Shaping an antibody Fv against the EthD surface

A surface that mixes greasy and charged side chains poses an awkward problem: a binder has to cover the nonpolar parts without stripping water from polar groups it cannot pair. The site considered here, on the ethyl tert-butyl ether degradation protein EthD from Pseudomonadota, was of that kind. Alanines, methionines and aromatic rings lay alongside histidine, aspartate and arginine, spread over helices, loops and a strand. All structures and changes in binding described here were computed, and none was measured.

Target sequence: MEKIATGATHDDPTVTFYVIYTGGPDARFDRNWYVDHHLPLVMKSWSKYGLESVAALFRSGEQNGTQVICECNFRDMAAVHAAFDSPEAAAVMADVIHFTELMPQRLRVVPI

Starting Fv: VH: QVQLVQSGAEVKKPGSSVKVSCKASGYTFDEYPFNWVRQAPGQGLEWMGRVHLDTGATDYAEKFKKRVTITADKSTSTAYMELSSLRSEDTAVYYCARIDFFDIYSGYWGQGTLVTVSS VL: EIVLTQSPDFQSVTPKEKVTITCSANSAIYFIYWYQQKPDQSPKLWVHGRGFRASGVPSRFSGSGSGTDFTLTINSLEAEDAATYYCHHFLGKTLTFGGGTKVEIK

A model of the two together, with the target as the first chain:
Amino acid sequence: MEKIATGATHDDPTVTFYVIYTGGPDARFDRNWYVDHHLPLVMKSWSKYGLESVAALFRSGEQNGTQVICECNFRDMAAVHAAFDSPEAAAVMADVIHFTELMPQRLRVVPI
Amino acid sequence: QVQLVQSGAEVKKPGSSVKVSCKASGYTFDEYPFNWVRQAPGQGLEWMGRVHLDTGATDYAEKFKKRVTITADKSTSTAYMELSSLRSEDTAVYYCARIDFFDIYSGYWGQGTLVTVSS
Amino acid sequence: EIVLTQSPDFQSVTPKEKVTITCSANSAIYFIYWYQQKPDQSPKLWVHGRGFRASGVPSRFSGSGSGTDFTLTINSLEAEDAATYYCHHFLGKTLTFGGGTKVEIK
């Protein structure tokens, strides 16, 4: 998906959320489960509400702080609300213990 | 810092309506729903409904949906709750709160608004 | 619709003793939250259903349970713990509170 960063006063064409997992570098995070099971579950659960893509980014290095980022792109803000308020959100959150004890934190970003 | 500041206490007669406001200030993402929760004297917490401040979309508890109207003014970061056809059992403290399923760090509550319904 | 039933409604407990509060749902749920409320104050998020304490919550508090049955435990009651505790669930549009458990110092 291509993003156009703009100060425009019209449409907000897509909405990007990052789901962030913060902790020490030794905190349990099963990358294979995340990529092979969790992200497919997220897409299956929320694509019908307007989730367009997910991508996992893993921190390089051995520092405290942000360890894993998921970039989630939604059609618009109404799609974000529909997905996060959906009955399927329970299954998405219930899967978290399978790969980590870190609690996810979501962060909306806006282009400049 | 993030604050939720509610309008002041009100005294109302049965059959009238009350409208309580809740203004968000500080660093607040408008993506989170604002919930209305009430507490009658000596009683527990009772969810009434919520609004998404950015879209104005609402959800109501079944008990209140015929009497409650929840609205939002995005330009002032303010949510409103109006309860009509007031009865004495509507005497309560009314709270606004930012409660969200996905982010446990959203736990900001307003100070509460006492609404007293008496003849 | 999810209904949460708390037990007991009230406890008067000697300092340093263990407090156990239960919350039962009428069907299986994934998350439960615990709020602490002191008189004349707004509720505060205290513990969520995976047992994680909110920032600043003493380690004597713990949450446990799964499915339909959840427990908040205070291992050694302190005077400042006297409060009413509410279990809370939301998932999508389902938001509900238990009836509350008032804990007093004996």
């Amino acid at each position: 998906m291509e993003k156009i960063a703009t100060g425009a006063t019209h449409d907000d064409p897509t909405v990007t959320f990052y789901v962030i997992y913060t902790g020490g570098p030794d905190a349990r995070f099963d990358r294979n489960w995340y990529v092979d099971h969790h992200l497919p579950l997220v897409m299956k659960s929320w694509s019908k509400y307007g989730l367009e893509s997910v991508a996992a980014l893993f921190r390089s290095g051995e520092q405290n702080g942000t360890q894993v980022i998921c970039e989630c792109n939604f059609r618009d803000m109404a799609a974000v609300h529909a997905a996060f308020d959906s009955p399927e959100a329970a299954a998405v959150m219930a899967d978290v213990i399978h790969f980590t004890e870190l609690m996810p934190q979501r962060l909306r970003v806006v282009p400049i | 810092q993030v604050q939720l500041v509610q309008s002041g206490a009100e005294v109302k007669k049965p059959g009238s309506s009350v409208k309580v406001s809740c203004k968000a200030s500080g660093y607040t993402f408008d993506e989170y729903p604002f919930n209305w929760v009430r507490q009658a004297p000596g009683q527990g917490l009772e969810w009434m409904g919520r609004v998404h401040l950015d879209t104005g979309a609402t959800d109501y508890a079944e008990k209140f949906k015929k009497r409650v109207t929840i609205t939002a003014d995005k330009s002032t970061s303010t949510a409103y709750m109006e309860l009509s056809s007031l009865r004495s059992e509507d005497t309560a403290v009314y709270y606004c709160a930012r409660i969200d399923f996905f982010d446990i760090y959203s736990g900001y509550w307003g100070q509460g608004t006492l609404v007293t319904v008496s003849s | 619709e999810i209904v949460l039933t708390q037990s007991p409604d009230f406890q008067s407990v000697t300092p340093k003793e263990k407090v156990t509060i239960t919350c039962s749902a009428n069907s299986a749920i994934y998350f439960i939250y615990w709020y602490q409320q002191k008189p004349d104050q707004s509720p505060k998020l205290w513990v969520h259903g995976r047992g994680f304490r909110a920032s600043g919550v003493p380690s004597r508090f713990s949450g446990s349970g799964s499915g339909t049955d959840f427990t908040l435990t205070i291992n050694s009651l302190e005077a400042e713990d006297a409060a009413t505790y509410y279990c809370h669930h939301f998932l999508g549009k389902t938001l509900t509170f238990g009836g509350g458990t008032k804990v007093e110092i004996k």

Binder residues carry H: for the heavy chain or L: for the light, numbered sequentially along each chain, and target residues have no prefix. In the starting model, CDR-H2 and its neighbours met His81 and Asp85, while H:Glu31 and H:Asp100 formed salt bridges with Arg108 and Arg106. The phenylalanines of CDR-H3 lay against the region around Met93, and the light chain covered the stretch from Ala90 to Met103. This design was the first lead.

Given H:His52Ser + H:Asp54Gln, predicted binding dropped. H:His52 had hydrogen-bonded to His81 and Asp85, H:Asp54 had hydrogen-bonded to His81, and both had packed against that histidine. The mutant could not be placed reliably on the target, so its contacts were unknown. Serine has less reach than histidine and glutamine lacks aspartate's charge, so either could have disturbed this polar cluster.

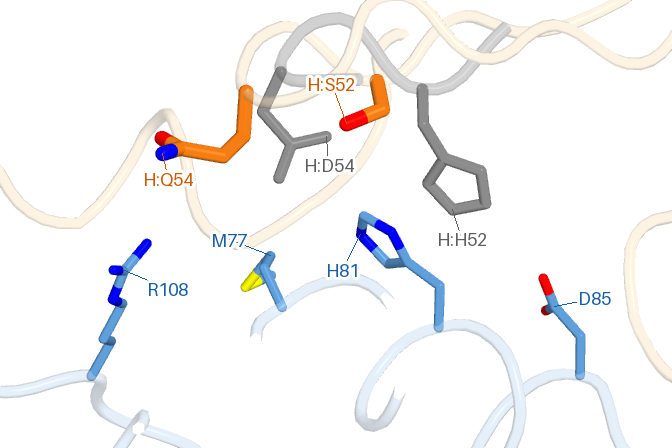
H:His52Ser + H:Asp54Gln near Met77, His81, Asp85 and Arg108, with old side chains in gray, new ones in orange and target residues in blue. Dashes in these pictures mark polar contacts in a single prediction; a bond that most other predictions lack is treated as absent in the text.

For H:Tyr32Asp + H:Thr55Ser, the computed verdict was that binding went down. H:Tyr32 in CDR-H1 had rested against Arg106, and H:Thr55 in CDR-H2 had only grazed His81. An aspartate beside an arginine looks attractive on paper, but no dependable model of the complex emerged, and the loss could not be assigned to either substitution.

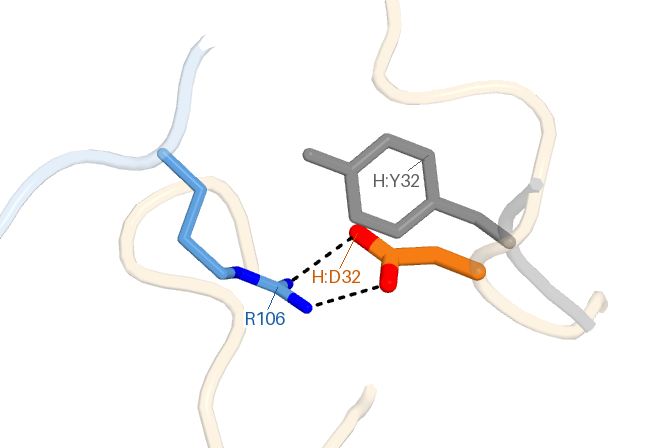
H:Tyr32Asp beside Arg106.

The H:Phe29Ile + L:Tyr30Trp mutant kept about the predicted strength of the current lead. Isoleucine gave up the phenylalanine's contact with Leu107, while tryptophan in CDR-L1 covered Ala90 and Ala94 just as tyrosine had. Unless the two effects cancelled, the Leu107 contact mattered little and the bigger ring added little. Neither substitution was kept.

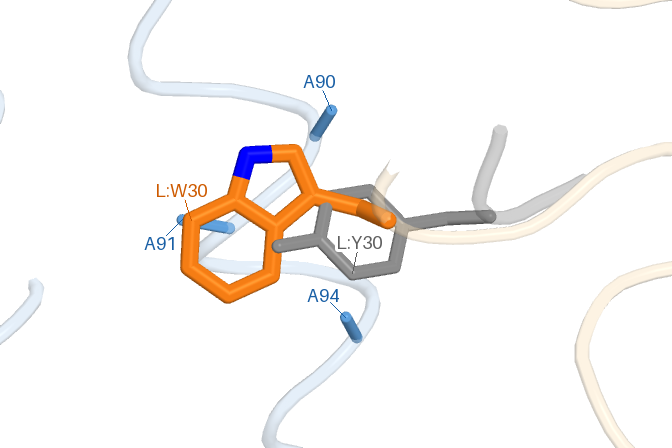
L:Tyr30Trp with Ala90, Ala91 and Ala94.

H:Arg50Asn + H:Ile104Trp reduced modelled binding. H:Arg50 had formed a salt bridge with Asp85, and H:Ile104 in CDR-H3 had packed against Met103. A short, neutral asparagine cannot replace that ion pair, and tryptophan may have been too bulky for its place. With the mutant's position on the target uncertain, both explanations remained conjecture.

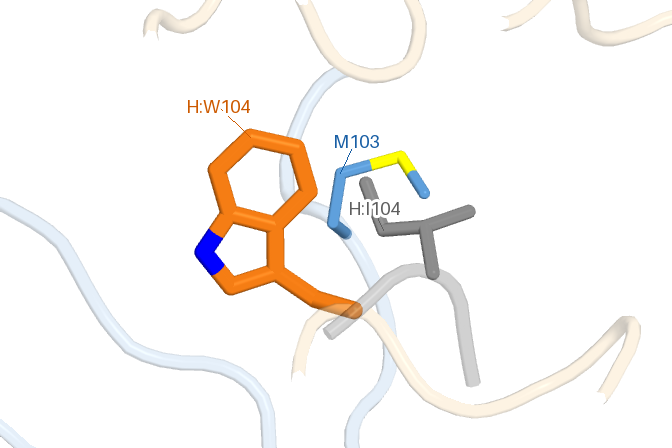
H:Ile104Trp next to Met103.

With L:Phe31Lys alone, predicted binding fell. This CDR-L1 phenylalanine had lain against Met93, and the lysine mutant yielded no trustworthy complex. Aromatic rings pack well on methionine, so I read the loss as the cost of removing the ring and putting a charge against a nonpolar surface.

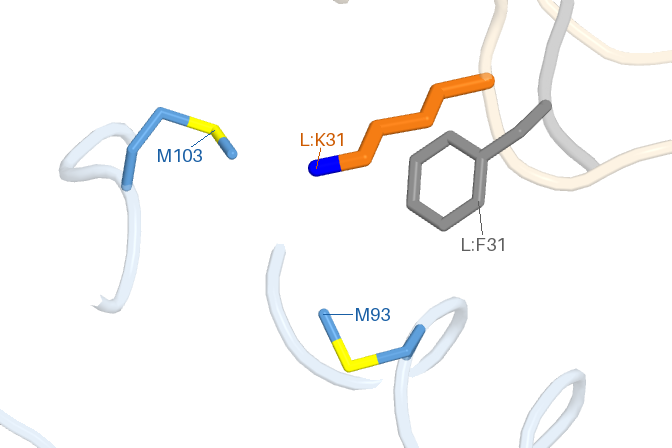
L:Phe31Lys near Met93 and Met103.

The prediction for H:Tyr32Gln + L:Leu91Val was flat, and the current lead stayed. Glutamine no longer held Arg106, and the shorter valine in CDR-L3 lost Ala90, while a backbone-to-backbone hydrogen bond appeared between H:Ile104 and Pro104. That bond may have offset the losses. The tyrosine was thus replaceable here, so its removal alone seemed unlikely to explain the earlier drop with aspartate.

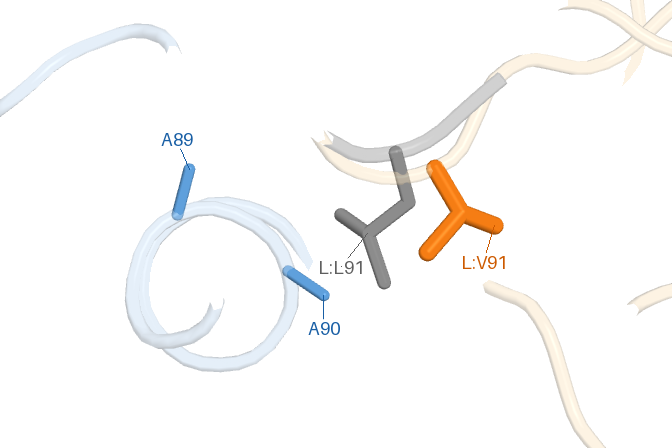
L:Leu91Val beside Ala89 and Ala90.

The H:Thr55Tyr mutant lost predicted strength against the current lead. The threonine had made only glancing contact with His81, and the tyrosine version gave no credible binding arrangement, so contacts did not explain the result. Both mutants altering this position had fared worse, one with a smaller residue and one with a larger, which hinted that threonine helped shape CDR-H2.

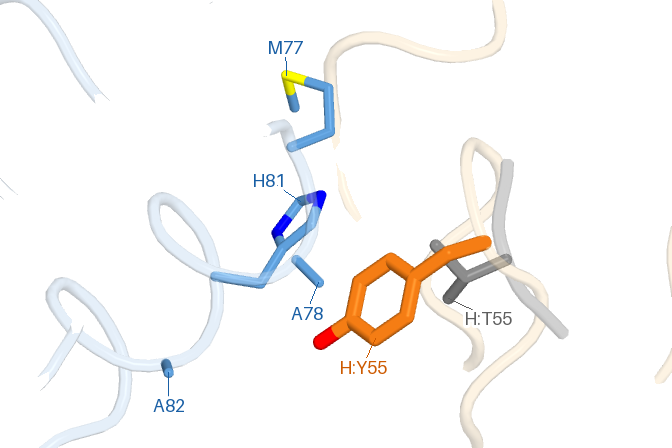
H:Thr55Tyr near Met77, Ala78, His81 and Ala82.

H:Ile104Leu + L:Phe52Leu did essentially nothing to computed binding and was set aside. Both original residues had packed against Met103, one from CDR-H3 and the other from CDR-L2, and neither leucine made lasting contact with the target. As they stood, those contacts apparently contributed little.

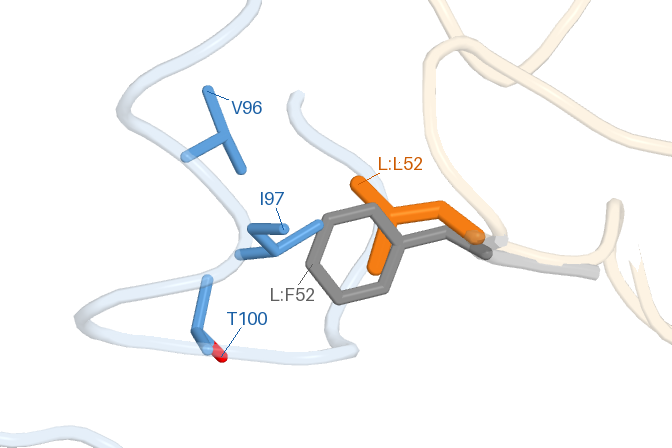
L:Phe52Leu near Val96, Ile97 and Thr100, with the old binder laid onto the new pose.

Given H:Leu53Gly + L:Arg50Leu, predicted binding rose. L:Arg50 in CDR-L2 had leaned on Ile97, and the leucine reached both Ile97 and Ala94. An uncharged, branched side chain plausibly suited this nonpolar helix face better. Position H:53 stayed clear of the target before and after, though glycine could have changed how CDR-H2 settled, so the credit could not be divided. This mutant became the current lead.

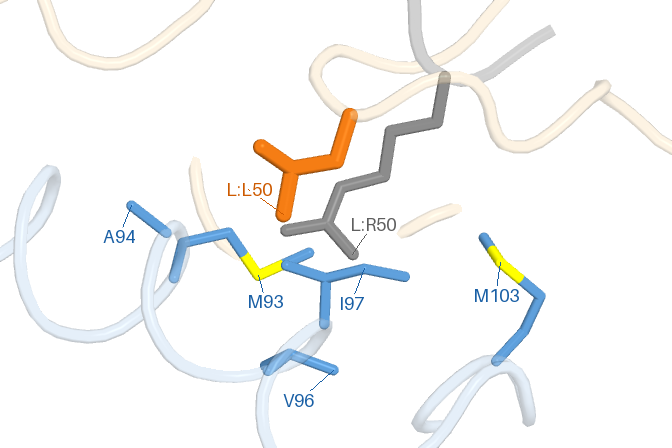
L:Arg50Leu among Met93, Ala94, Val96, Ile97 and Met103.

For H:Phe102Leu, the calculation put binding about level. In the current lead, this CDR-H3 phenylalanine packed against Trp46 and Phe84. Leucine kept Phe84 and exchanged Trp46 for Met93 and Arg106. The position seemed to accept a sizeable hydrophobic side chain with or without a ring, and phenylalanine was retained.

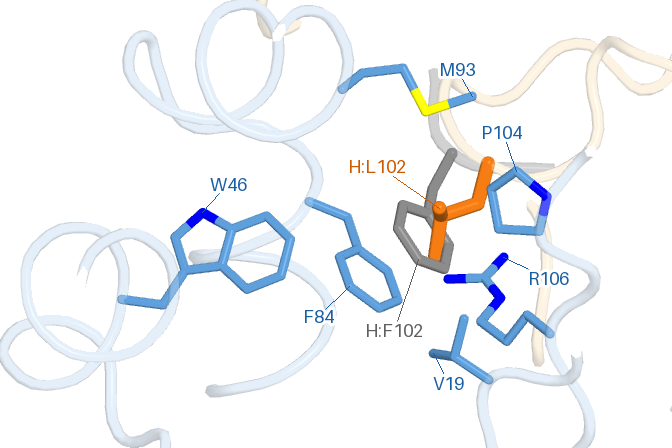
H:Phe102Leu with Trp46, Phe84, Met93, Pro104 and Arg106.

The H:Asp54Asn mutant lost a great deal of predicted strength. Aspartate had packed against His81 and hydrogen-bonded to it, whereas with asparagine the complex could not be modelled with confidence. The two residues are nearly the same size, which pointed to the carboxylate itself. It is a stronger hydrogen-bond acceptor than an amide, and it would be especially favourable if His81 were protonated. The earlier loss with the glutamine-containing mutant fitted that reading.

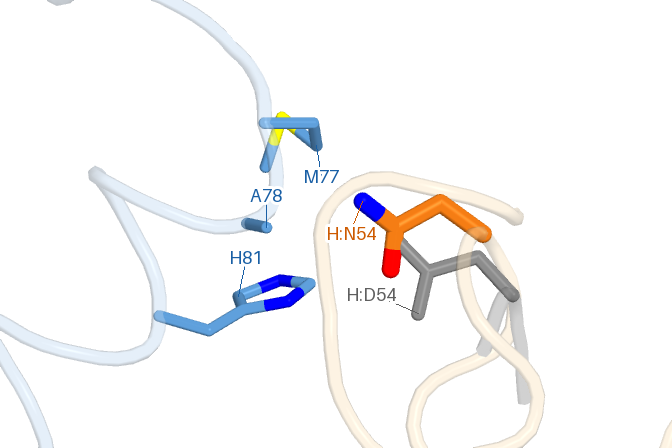
H:Asp54Asn near Met77, Ala78 and His81.

L:Phe52Trp improved modelled binding. In the current lead, the phenylalanine touched Ile97, Glu101 and Met103. Tryptophan left Ile97 but spread across Met93, Val96, Leu102, Met103 and Pro104, and it hydrogen-bonded to the backbone of Glu101. Elsewhere, H:Glu31 gained a backbone hydrogen bond to Arg106, H:Tyr105 reached Met103 and L:Leu50 reached Met93, while L:His48 lost Met103. The indole probably filled the space between helix and loop while supplying a donor that both phenylalanine and leucine lack. This mutant took over as the current lead.

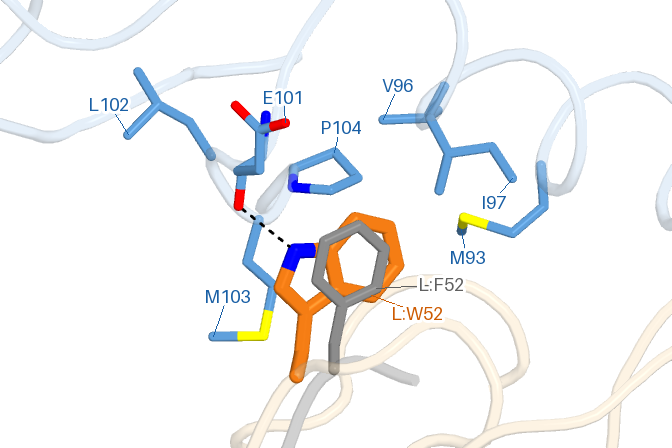
L:Phe52Trp with Met93, Val96, Ile97 and Glu101 through Pro104.

With L:Leu50Gln + L:Gly92Ile, predicted binding dropped sharply. L:Leu50 had packed against Met93 and Ile97, and L:Gly92 in CDR-L3 had just brushed Asp85. No reliable complex was obtained. A polar residue at L:50 would undo the nonpolar match inferred earlier, but isoleucine in place of glycine could equally have strained its loop or crowded Asp85.

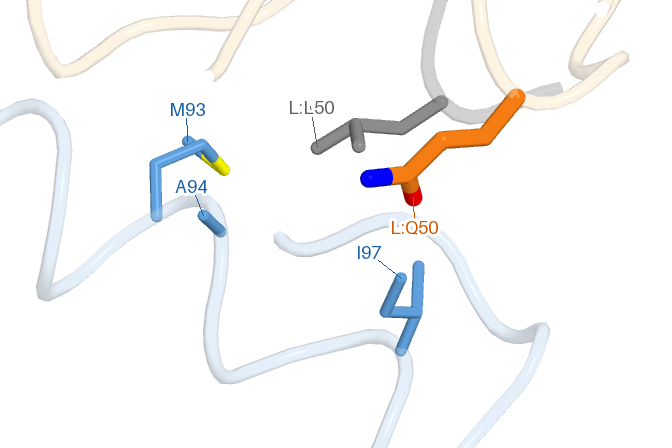
L:Leu50Gln near Met93, Ala94 and Ile97, with the mutant laid onto the earlier design's pose.

For H:His52Asn + L:Arg53Tyr, computed binding was far down. H:His52 had bridged His81 and Asp85 with hydrogen bonds, while L:Arg53 in CDR-L2 had made no persistent contact. The mutant's placement was again uncertain. Since the serine-containing mutant had also suffered, I suspected that shorter polar residues could not span the gap as histidine did, although this position was never changed alone.

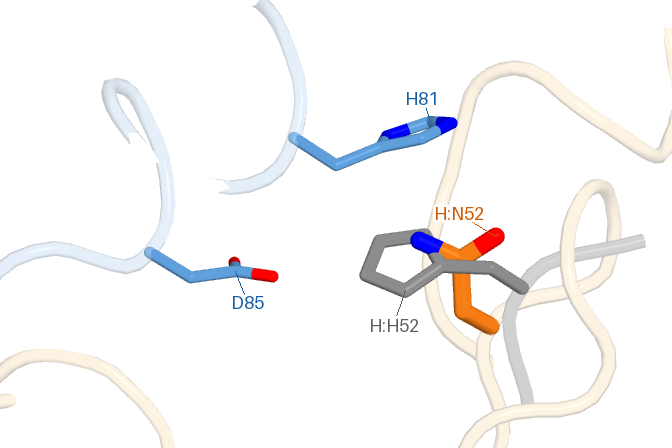
H:His52Asn beside His81 and Asp85.

The H:Tyr105Asn + L:Phe31Tyr mutant gained predicted strength over the current lead. H:Tyr105 had packed against Met103 and Gln105, whereas asparagine only skimmed Met103. L:Tyr31 kept the phenylalanine's contacts with Ala90, Met93 and Ala94, preserving the ring that lysine had removed. Nearby, H:Phe101 left Ala90 and picked up Trp46 and Phe84, and H:Phe102 gained Pro104. The benefit may have come from CDR-H3 settling more snugly, but neither substitution could be credited alone. Both were kept.

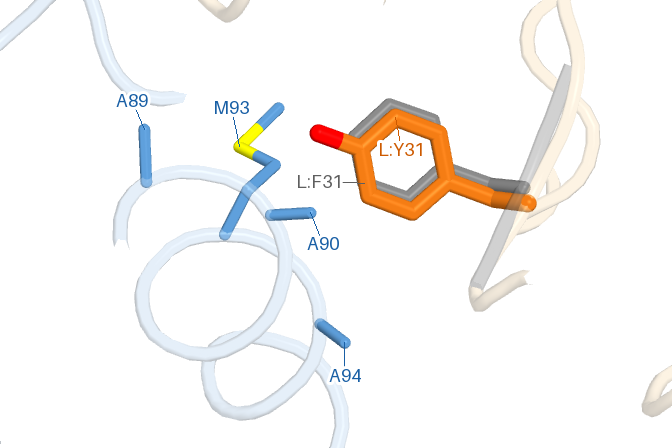
L:Phe31Tyr with Ala89, Ala90, Met93 and Ala94.

That mutant was the best design of the run. It carried H:Leu53Gly + H:Tyr105Asn + L:Phe31Tyr + L:Arg50Leu + L:Phe52Trp, its interface was modelled with confidence, and its predicted binding was far better than that of the starting Fv.

Final Fv: VH: QVQLVQSGAEVKKPGSSVKVSCKASGYTFDEYPFNWVRQAPGQGLEWMGRVHGDTGATDYAEKFKKRVTITADKSTSTAYMELSSLRSEDTAVYYCARIDFFDINSGYWGQGTLVTVSS VL: EIVLTQSPDFQSVTPKEKVTITCSANSAIYYIYWYQQKPDQSPKLWVHGLGWRASGVPSRFSGSGSGTDFTLTINSLEAEDAATYYCHHFLGKTLTFGGGTKVEIK

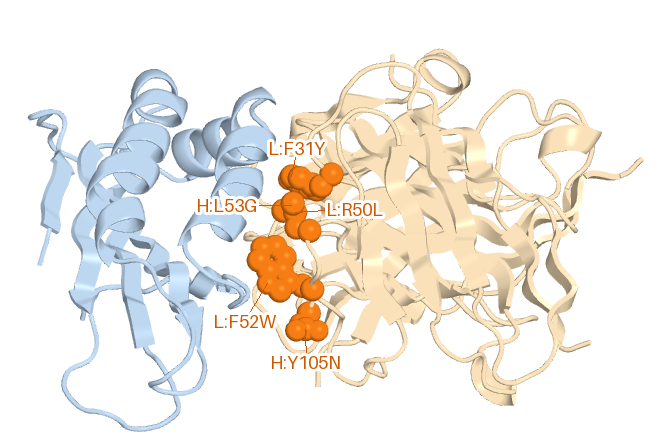
The whole final complex, with the target in pale blue, the binder in pale orange and side chains that differ from the start as orange spheres.

Taken together, the predictions favoured a broad nonpolar cover centred on Met93, with precise polar partners beside it. On the light chain, that meant an aromatic ring at L:31, leucine at L:50 against Met93 and Ile97, and above all tryptophan at L:52, the one gain traced to a single substitution, with its hydrogen bond to the Glu101 backbone. In CDR-H3, H:Phe101 and a large hydrophobe at H:102 covered the Trp46, Phe84 and Met93 region. On the polar side, the models favoured keeping the H:Asp54 carboxylate at His81, with H:His52 and H:Arg50 facing Asp85, though the evidence for the latter two came only from paired substitutions. The salt bridge from H:Asp100 to Arg106 was present in both the starting and final models but was never tested.

The predictions argued against neutralising H:Asp54, putting lysine at L:31 or enlarging H:Thr55 to tyrosine, and less directly against a polar or charged residue at L:50. Outlying contacts such as those of H:Phe29 and L:Leu91 appeared easier to give up. Extra bulk was favoured where it reached new nonpolar surface and brought a hydrogen bond with it.